# Lecture Notes: Reading a Nanobody Interface One Replacement at a Time

## The target and its site

The target is a secreted protein, and the chain shown may be only one domain of it. Its first residues resemble a secretion signal, a segment often removed from the mature protein, so contacts there deserve caution.

Target sequence: MNKLLLSACALFAALAVHAPSPATAPAAADKAPAKAQAAKPAKADDRQLIQSAERAAPRQVAQGATVVAVEADGKMRTLRQGKNGFTCMPDNPATPGPDPMCMDKAAMEWAQAWMEKKPPPAGKVGFMYMLEGGTDASNTDPHAQKPTADNNWVKTGPHVMIVGAEPSFYEMYPKDAKPDTRVPYVMWPGTPYQHLMIPVR

The site combines a greasy surface, including V70, M89, M101, W114 and M115, with a loop running through N92, P93 and A94. Beside them sit the acidic E71 and exposed backbone at V70 and A72, which can accept or donate hydrogen bonds.

The binder is a nanobody, a single antibody domain that usually grips its target through three loops, CDR1, CDR2 and CDR3. Its residues are numbered sequentially along the chain shown.

Starting design: QVQLVESGGGLVQAGDSLRLSCAASGRFFGIVAMGWFRQAPGKERERVASISFSSGSTDYADSVKGRFTISRDNAKRTLYLQMNTLKPEDTAVYYCAALSFFGSKYWGQGTQVTVSS

Structure prediction before any mutation:
């Protein structure tokens, strides 16, 4: 079991946060309108989840990969065990576009470090496939949440990433703040999270 | 990062219903589950209900099963908690939370629910 699976189990660690509600609800706590019985969402068929995850990568990579989904309790469930060293996860229907992904172990560790704002593991080169595209991002700020006038927001499109390489590797490719995203380019150049974006299609 | 804002709390009587809302904004990349937690005075924060976006599974604390229902509207990026048959023991600050695939957690500021007998 890798560090990412163990980190998911920490979702429910207690945090003591107390803040007053800014609610402007009608006086005397407006009783809910006629109760909507929001039925428990039907669990997606495992076959459909596997098919979604497989669209992230070329057929030969996807078919040999482990497929996982995160359950409501924060635990990782293996939908299919693979043996080629890649782990794929299905599209998140809560995001606007399809975003399934397949990552090798090094890419998963890199992505975790990026999300936690920690240094990525040294000397571990990883591959991440996102053949249905990803979320648009700043090319210069690894943690930007939205476009601004100065953060070089780009459309990423379908792509493959090489992460975790030594800095000298990235010197071989364009490191412009405003890249041509139709050719290989470095995203987040000069940061600990710099990586090669390889557009496909 | 994702930002979470709760609403819908208030003062109600035992037996009443309330519906909490959690509006999510900002970057949603990698968010794979969301849930509701609560913290009563003098108690530790506890999970109330949660939902996985990718698998669709839900999970409820035993104390709320059959009374509370979690749901979502992906188009509005909004998570709901329908709370029926409220009891004084449900009095707490209710927090919305989001989980990333890689283990990062994000919290709202909370909304007070008070259930009088």
């Amino acid at each position: 079991m890798n560090k990412l699976l163990l980190s998911a189990c920490a979702l429910f660690a207690a945090l003591a946060v107390h803040a007053p509600s800014p609610a402007t609800a009608p006086a005397a706590a407006d009783k809910a309108p006629a109760k909507a019985q929001a039925a428990k969402p039907a669990k997606a068929d495992d076959r459909q989840l596997i098919q979604s995850a497989e669209r992230a990568a070329p057929r030969q990579v996807a078919q040999g990969a482990t497929v996982v989904a995160v359950e409501a309790d924060g635990k990782m469930r293996t939908l299919r065990q693979g043996k080629n060293g890649f782990t794929c996860m299905p599209d998140n229907p809560a995001t606007p576009g399809p975003d399934p992904m397949c990552m090798d172990k090094a890419a998963m560790e890199w992505a975790q470090a990026w999300m936690e704002k920690k240094p990525p593991p040294a000397g571990k080169v990883g591959f991440m496939y996102m053949l249905e595209g990803g979320t648009d991002a700043s090319n210069t700020d690894p943690h930007a949440q939205k476009p601004t006038a100065d953060n070089n927001w780009v459309k990423t499109g379908p792509h493959v990433m090489i992460v975790g390489a030594e800095p000298s590797f990235y010197e071989m490719y364009p490191k412009d703040a405003k890249p041509d995203t139709r050719v290989p380019y470095v995203m987040w150049p000069g940061t600990p999270y710099q990586h090669l974006m390889i557009p496909v299609r | 990062q994702v930002q979470l804002v709760e609403s819908g709390g208030g003062l109600v009587q035992a037996g009443d219903s309330l519906r909490l809302s959690c509006a999510a904004s900002g970057r949603f990349f990698g968010i794979v589950a969301m849930g509701w937690f609560r913290q009563a005075p003098g108690k530790e924060r506890e999970r109330v209900a949660s939902i996985s976006f990718s698998s669709g599974s839900t999970d409820y604390a035993d104390s709320v099963k059959g009374r509370f229902t979690i749901s979502r509207d992906n188009a509005k990026r909004t998570l709901y908690l329908q709370m029926n048959t409220l009891k004084p023991e449900d009095t707490a600050v209710y927090y919305c939370a989001a989980l990333s695939f890689f283990g990062s957690k994000y919290w709202g500021q909370g909304t007070q629910v008070t259930v009088s007998s």

Every structure and every verdict on binding in these notes comes from computation, not from measurement, and whether any of these designs really binds is unknown. Each mutant is compared with the template, meaning the best design so far.

## 1. S to D at position 57

The first mutant carries S to D at position 57, in CDR2, and is probably a neutral change; the template stays as it is. In the template, the S57 side chain hydrogen-bonds to the target's E71 and to the backbone of A72. D57 only grazes A72, and the binder's S55 also loses its bond to E71. Elsewhere, the binder's D59 now touches the target's D73, and S104 bonds to E116. Placing a negative charge near acidic E71 is likely unhelpful, though the new contacts may compensate.

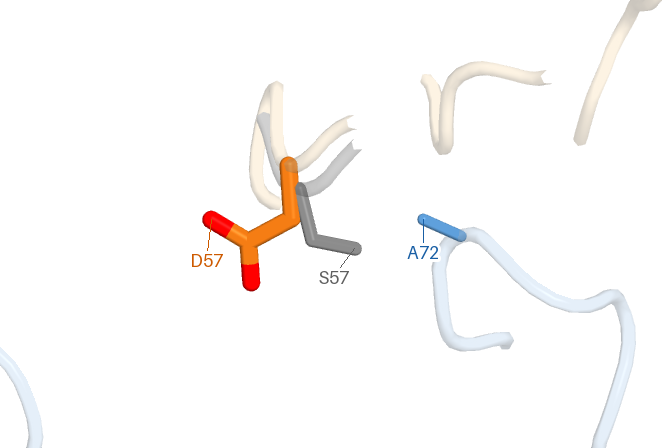
Close-up of S57D with the old binder laid onto the new pose: old side chain gray, new one orange, and the target's A72 blue. In every panel, a dashed line is a polar contact in that particular model; the text follows the consensus of the predictions, so the two can differ.

## 2. F to V at position 53

F to V at position 53, in CDR2, is predicted to weaken binding to the target, so the template is kept. F53 lies against the target's N92 and A94, covering part of the loop with its aromatic ring. The model of the mutant gives no reliable placement for V53, so its contacts cannot be read. A likely reason for the loss is that V is smaller and has no ring, leaving less surface to cover this loop.

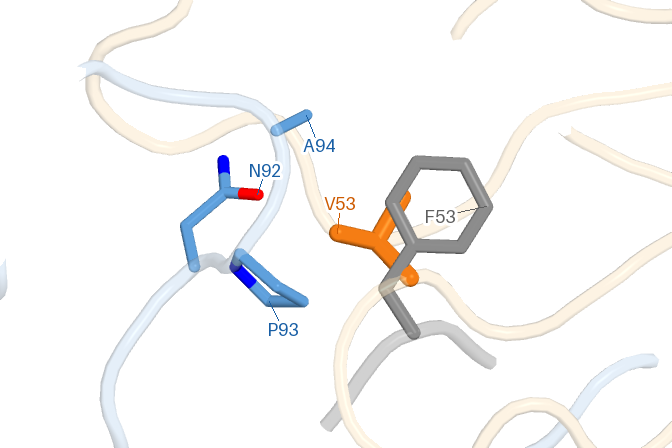
Close-up of F53V beside the target's N92, P93 and A94.

## 3. S to I at position 100

S to I at position 100, in CDR3, is a predicted loss for binding, and the template does not change. Both the old S and the new I merely skim the target's M115, so the added greasy bulk earns no firmer contact of its own. The binder shifts, and the neighboring F101 loses its contacts with the target's V68 and M108. The larger side chain may disturb its neighbor, which would fit the result.

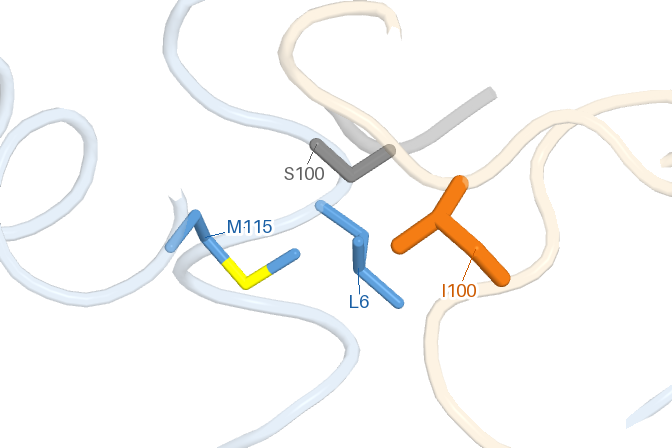
Close-up of S100I near the target's L6 and M115.

## 4. S to R at position 50

The mutant with S to R at position 50, in CDR2, looks like a worse binder than the template by prediction, and it is set aside. The S50 side chain hydrogen-bonds to the backbone of the target's A72. R50 instead lies against A72 and D73, without that bond. The binder also shifts, and its Q1 loses a backbone hydrogen bond to the target's Q145. R could in principle pair with acidic D73, but the model shows only contact; its length and charge probably suit this spot less well than a small S.

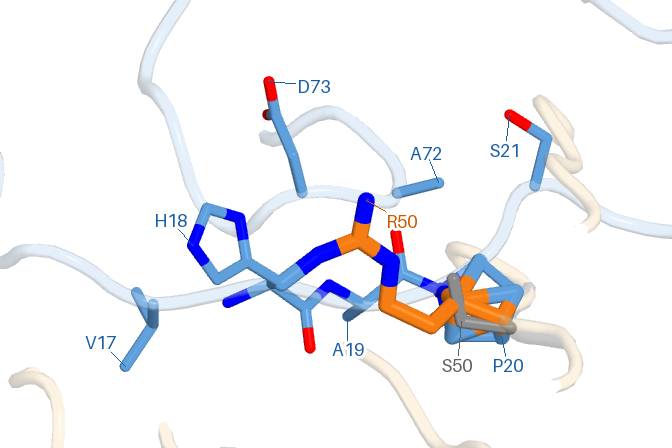
Close-up of S50R with the old binder laid onto the new pose, showing the target's V17 through P20, S21, A72 and D73.

## 5. V to A at position 32

This mutant, V to A at position 32 in CDR1, is probably a better binder, and it becomes the new template. V32 touches the target's V70, and the smaller A32 keeps that contact. As the binder resettles, its F37 gains contact with the target's L15, while F101 loses M108. The trimmed side chain may allow a better overall fit, but the contacts alone do not establish why the prediction improves.

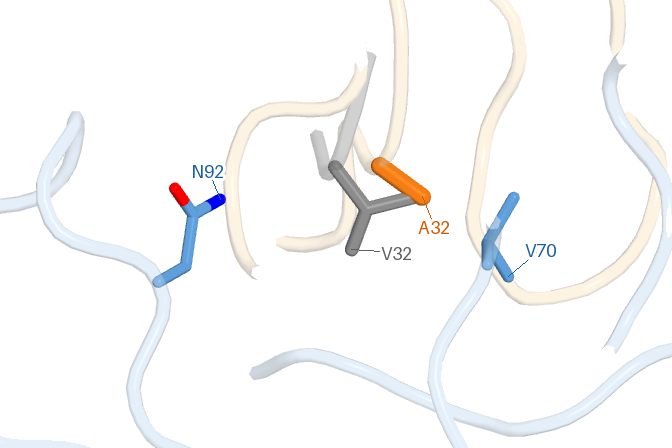
Close-up of V32A beside the target's V70 and N92.

## 6. G to S at position 30 with S to I at position 52

Together, G to S at position 30 in CDR1 and S to I at position 52 in CDR2 are predicted to weaken binding to the target greatly. The template remains the one carrying A32. G30 has no lasting contact with the target, whereas the S52 side chain hydrogen-bonds to the backbone of V70 and rests against E71. Neither new residue is placed reliably. I cannot make a side-chain hydrogen bond, which plausibly hurts at position 52, but this pair does not show how the blame divides.

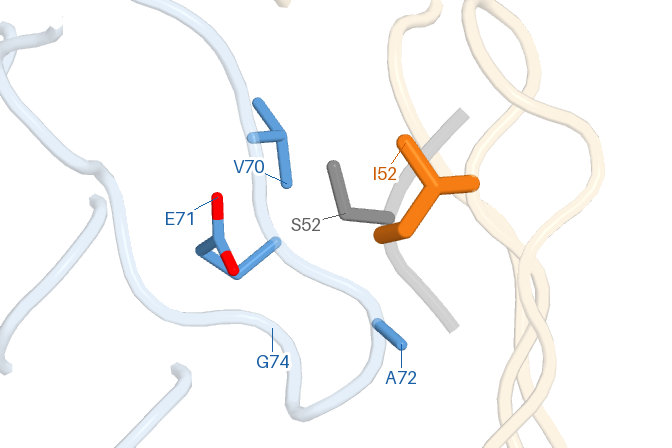
Close-up of S52I near the target's V70, E71, A72 and G74.

## 7. F to M at position 29

F to M at position 29, in CDR1, is a predicted loss for binding, and the template stands. F29 sits against the target's M101 and W114. M29 keeps W114 and reaches M130, but gives up M101. The binder also gains contacts elsewhere, with Q3 bonding to the target's Q145 and R27 touching W188, yet these do not rescue the prediction. M is greasy like F but lacks an aromatic ring, and that may be what this pocket misses.

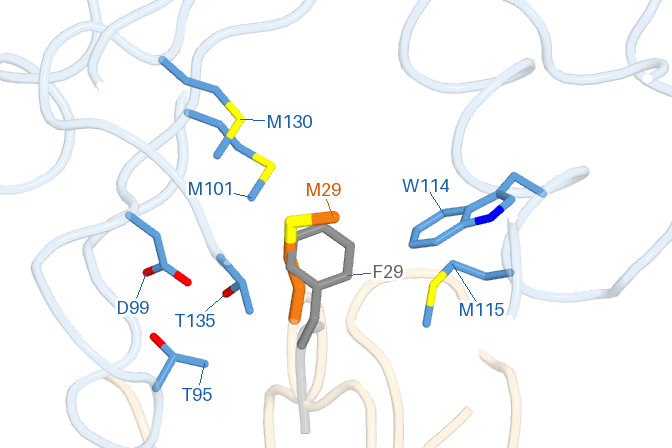
Close-up of F29M among the target's T95, D99, M101, W114, M115, M130 and T135.

## 8. G to H at position 26 with F to L at position 102

The mutant combining G to H at position 26 in CDR1 with F to L at position 102 in CDR3 looks like a far worse binder than the template by prediction, so it is not carried forward. G26 just brushes the target's Q145. F102 does much more, lying against L4, M103, A111, Q112 and M115. Neither replacement has a trustworthy position in the model. Losing the ring of F102 could be costly, but H26 arrives at the same time, so neither change can be singled out.

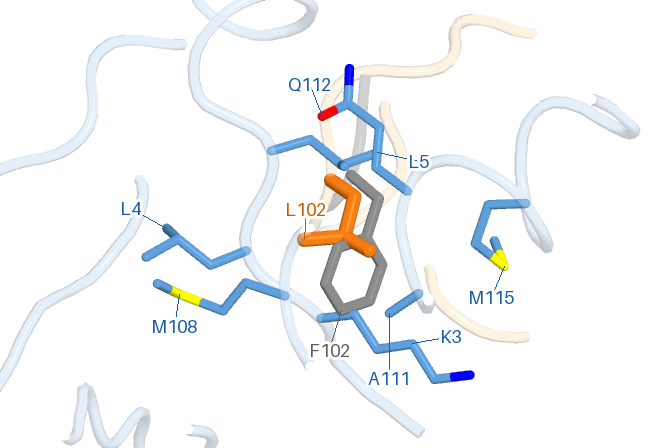
Close-up of F102L, laid onto the earlier design's pose, with the target's K3, L4, L5, M108, A111, Q112 and M115.

## 9. F to L at position 29

This mutant, F to L at position 29 in CDR1, is probably a much worse binder, and the template is unchanged. F29 touches the target's M101 and W114; L29 ends up against N2, K3 and L4 instead. The binder's S55 also loses its backbone pairing with the target's A44, and L99 loses F12. As with M at this position, the new side chain is greasy but not aromatic, so the ring of F29 again seems to matter.

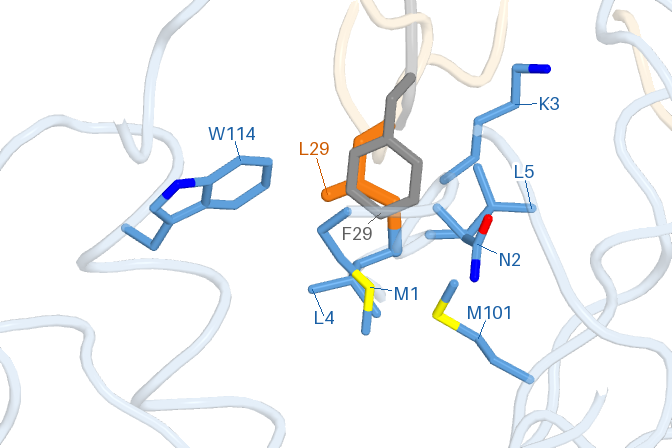
Close-up of F29L with the target's M1 through L5, M101 and W114.

## 10. S to E at position 54

S to E at position 54, in CDR2, is predicted to leave binding to the target about unchanged, and the template stays in place. S54 has only passing contact with the target's A44, L49, P90, D91 and P93. E54 lies against A69 and P90, and its side chain hydrogen-bonds to the backbone of V70. Meanwhile, the binder's F37 loses contact with the target's F12 and L15. The longer, polar side chain finds a partner, but that gain may be offset elsewhere.

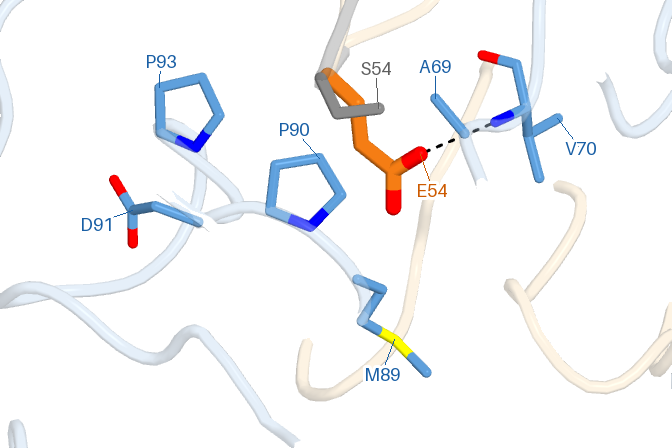
Close-up of S54E near the target's A69, V70, M89, P90, D91 and P93.

## 11. S to T at position 104

S to T at position 104, in CDR3, is predicted to be roughly binding-neutral, so the template does not move. S104 lightly meets the target's M115 and E116, and T104 keeps only the light touch on E116. The binder's F37 also loses the target's L15, and F102 loses M103. T keeps the hydroxyl group of S and adds just one methyl group, a modest change that fits a modest effect.

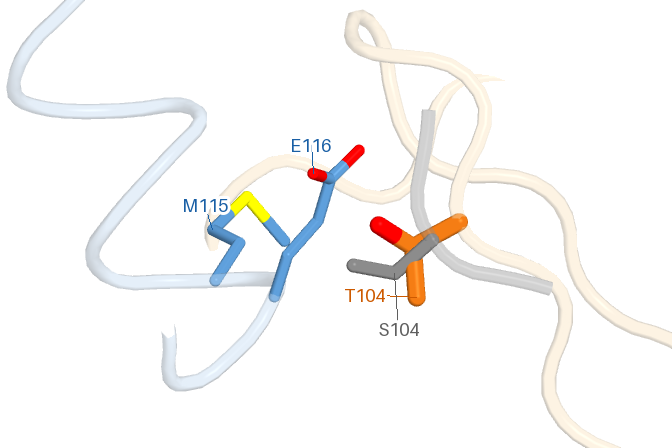
Close-up of S104T beside the target's M115 and E116.

## 12. L to I at position 99 with K to V at position 105

The mutant pairing L to I at position 99 with K to V at position 105, both in CDR3, looks like neither a better nor a worse binder than the template by prediction. The template is retained. L99 touches the target's F12 and G74, while K105 lies along L11 and F12. Both new residues lose lasting contact with the target, and the binder's F102 loses M103. The old contacts may therefore contribute little, although opposite effects from the two replacements could also cancel.

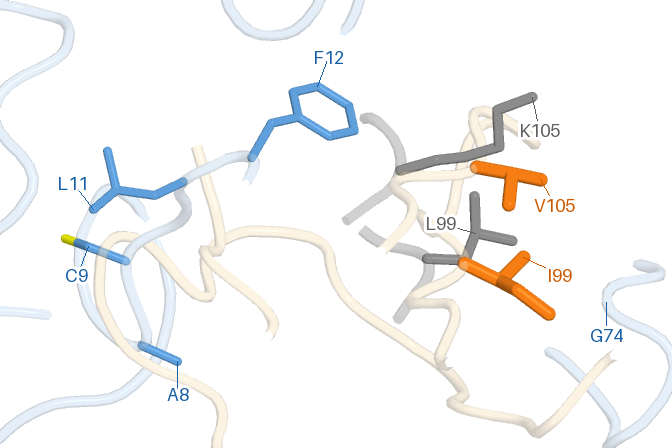
Close-up of L99I and K105V with the target's A8, C9, L11, F12 and G74.

## 13. F to I at position 101

This mutant, F to I at position 101 in CDR3, is probably a much better binder, and it becomes the new template, joining A32. F101 lies against the target's V70 and M89, and I101 keeps both contacts. I is smaller than F but still greasy, so it suits the same surface. Nearby, the binder's S50 gains contact with the target's A72, while F37 and L99 lose contacts with the target's first residues. Nothing in these contacts accounts for so large a predicted gain.

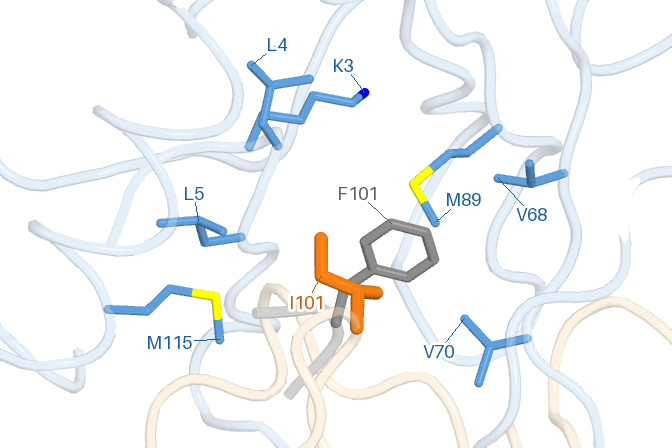
Close-up of F101I among the target's K3, L4, L5, V68, V70, M89 and M115.

## 14. S to W at position 52

S to W at position 52, in CDR2, is predicted to weaken binding to the target greatly, and the template is kept. The S52 side chain hydrogen-bonds to the backbone of the target's V70 and rests against E71. W52 has no dependable placement, so its new contacts are unknown. W is far larger than S, and this spot probably lacks room for it. This single replacement shows that position 52 is sensitive in its own right.

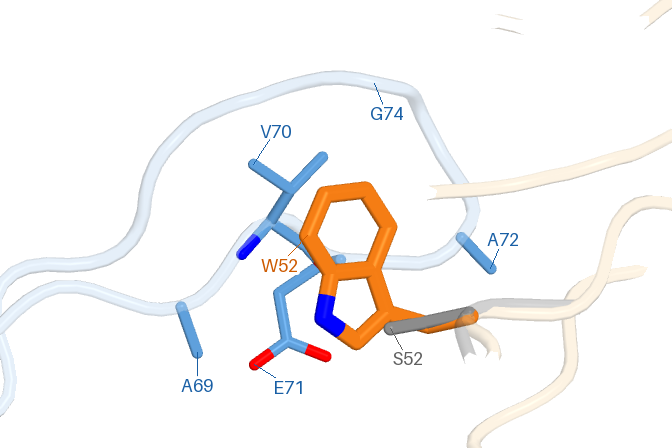
Close-up of S52W, laid onto the earlier design's pose, with the target's A69, V70, E71, A72 and G74.

## 15. G to T at position 30

G to T at position 30, in CDR1, is a large predicted loss for binding, and the template remains as it was. G30 only skims the target's M115, so little direct contact is at stake. The model cannot place T30 with confidence. G has no side chain and allows the backbone unusual freedom; T adds bulk and restricts that freedom, which may upset the loop.

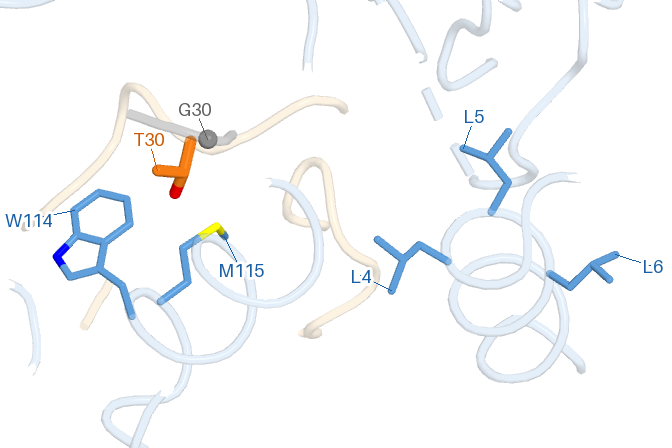
Close-up of G30T near the target's L4, L5, L6, W114 and M115.

## 16. F to A at position 53

The mutant with F to A at position 53, in CDR2, looks like a far worse binder than the template by prediction, and it goes no further. F53 again covers the target's N92 and A94. A53 cannot be located reliably, so the model does not show what takes the ring's place. A is much smaller than F, and the loss of greasy surface is the likely problem, as it may be for V at the same position.

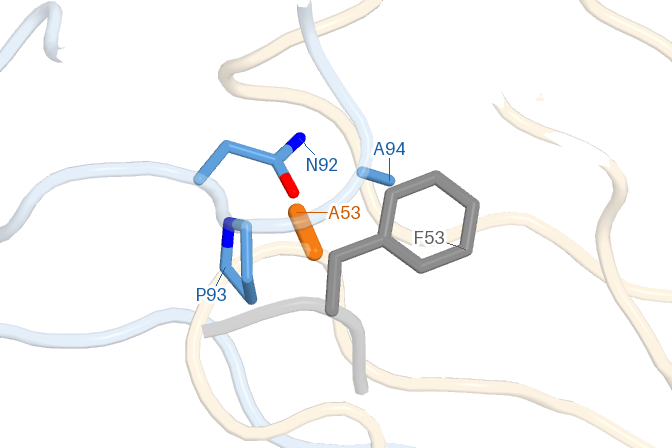
Close-up of F53A beside the target's N92, P93 and A94.

## 17. F to L at position 28 with S to T at position 55

This mutant, combining F to L at position 28 in CDR1 with S to T at position 55 in CDR2, is probably a better binder, and both replacements enter the template. L28 keeps the contact with the target's A94 and gains a hydrogen bond from its backbone to N92. T55 keeps its backbone pairing with A44 and its bond to E71, and adds contact with L49 and E71. The binder's R27 side chain also bonds to the backbone of T135 and D136. T's extra methyl group may help it touch L49, but the gain belongs to the pair.

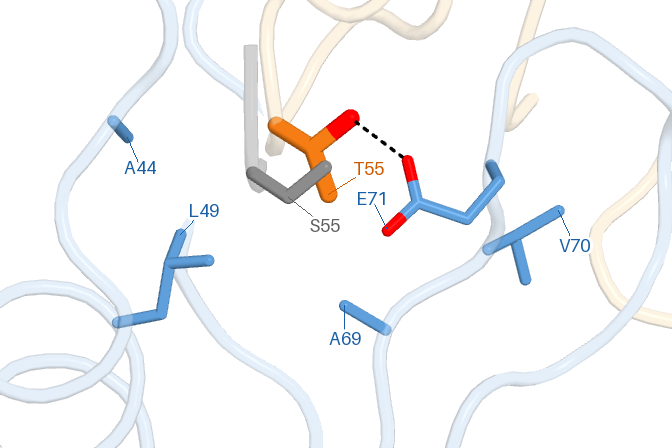
Close-up of S55T with the target's A44, L49, A69, V70 and E71.

## 18. F to S at position 53

F to S at position 53, in CDR2, is predicted to weaken binding to the target, so the template is kept. F53 rests against the target's N92 and A94, while S53 has only slight contact with N92 and P93. The binder's N74 picks up P93, but R27 loses its bonds to the backbone of T135 and D136 and its contact with W153. A small, polar side chain probably covers this loop poorly, in line with V and A at this position.

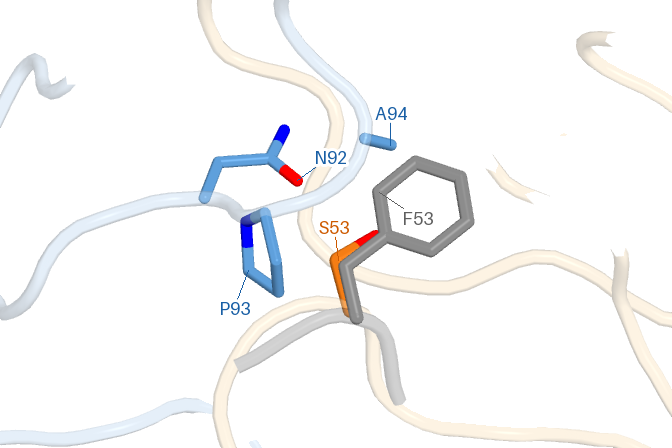
Close-up of F53S near the target's N92, P93 and A94.

## The final design

The best design is the template from mutant 17. It differs from the start by L28, A32, T55 and I101, and is predicted to be a far better binder than the starting design.

Final sequence: QVQLVESGGGLVQAGDSLRLSCAASGRLFGIAAMGWFRQAPGKERERVASISFSTGSTDYADSVKGRFTISRDNAKRTLYLQMNTLKPEDTAVYYCAALSIFGSKYWGQGTQVTVSS

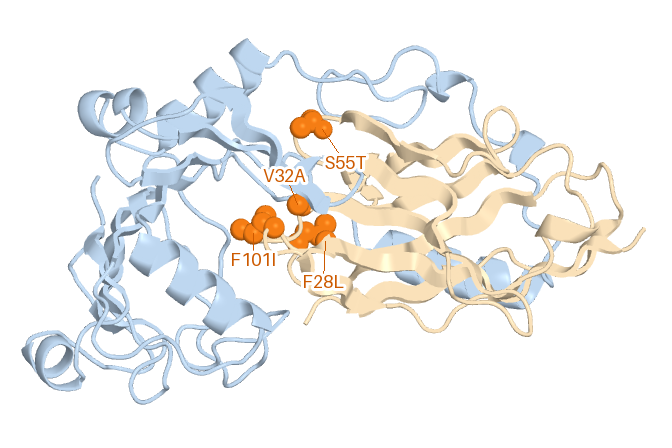
The whole final complex, with the target pale blue, the binder pale orange, and the side chains that differ from the start shown as orange spheres.

## What this target wants from a binder

The predictions favor a large aromatic side chain at two positions. F53 covers the target's N92 and A94, and V, A and S all do worse there. F29 sits by M101 and W114, and both M and L do worse, so greasiness alone does not seem to be enough. F102 also touches a broad greasy patch, but its only replacement came with a second change, so its importance remains unproven.

CDR2 favors small, polar side chains where it meets the target's backbone. S50 bonds to A72 and S52 to V70; R at 50 is predicted to hurt, and W at 52 to hurt badly. I at 52 also appears in a failing pair. T at 55 keeps the bond to E71 and adds contact, though its benefit is not separated from that of L28.

Smaller greasy residues are favored at two sites near V70: A at 32 and, with a much larger predicted gain, I at 101. G30 is best left alone, since T there is predicted to be very damaging despite the slight contact. I at 100 also does worse than S.

Positions 54, 57 and 104 tolerate the single replacements tried, as does the pair at 99 and 105, so they look less decisive. Overall, the predictions advise keeping the rings of F29 and F53, keeping S50 and S52 small and polar, and avoiding added bulk at G30.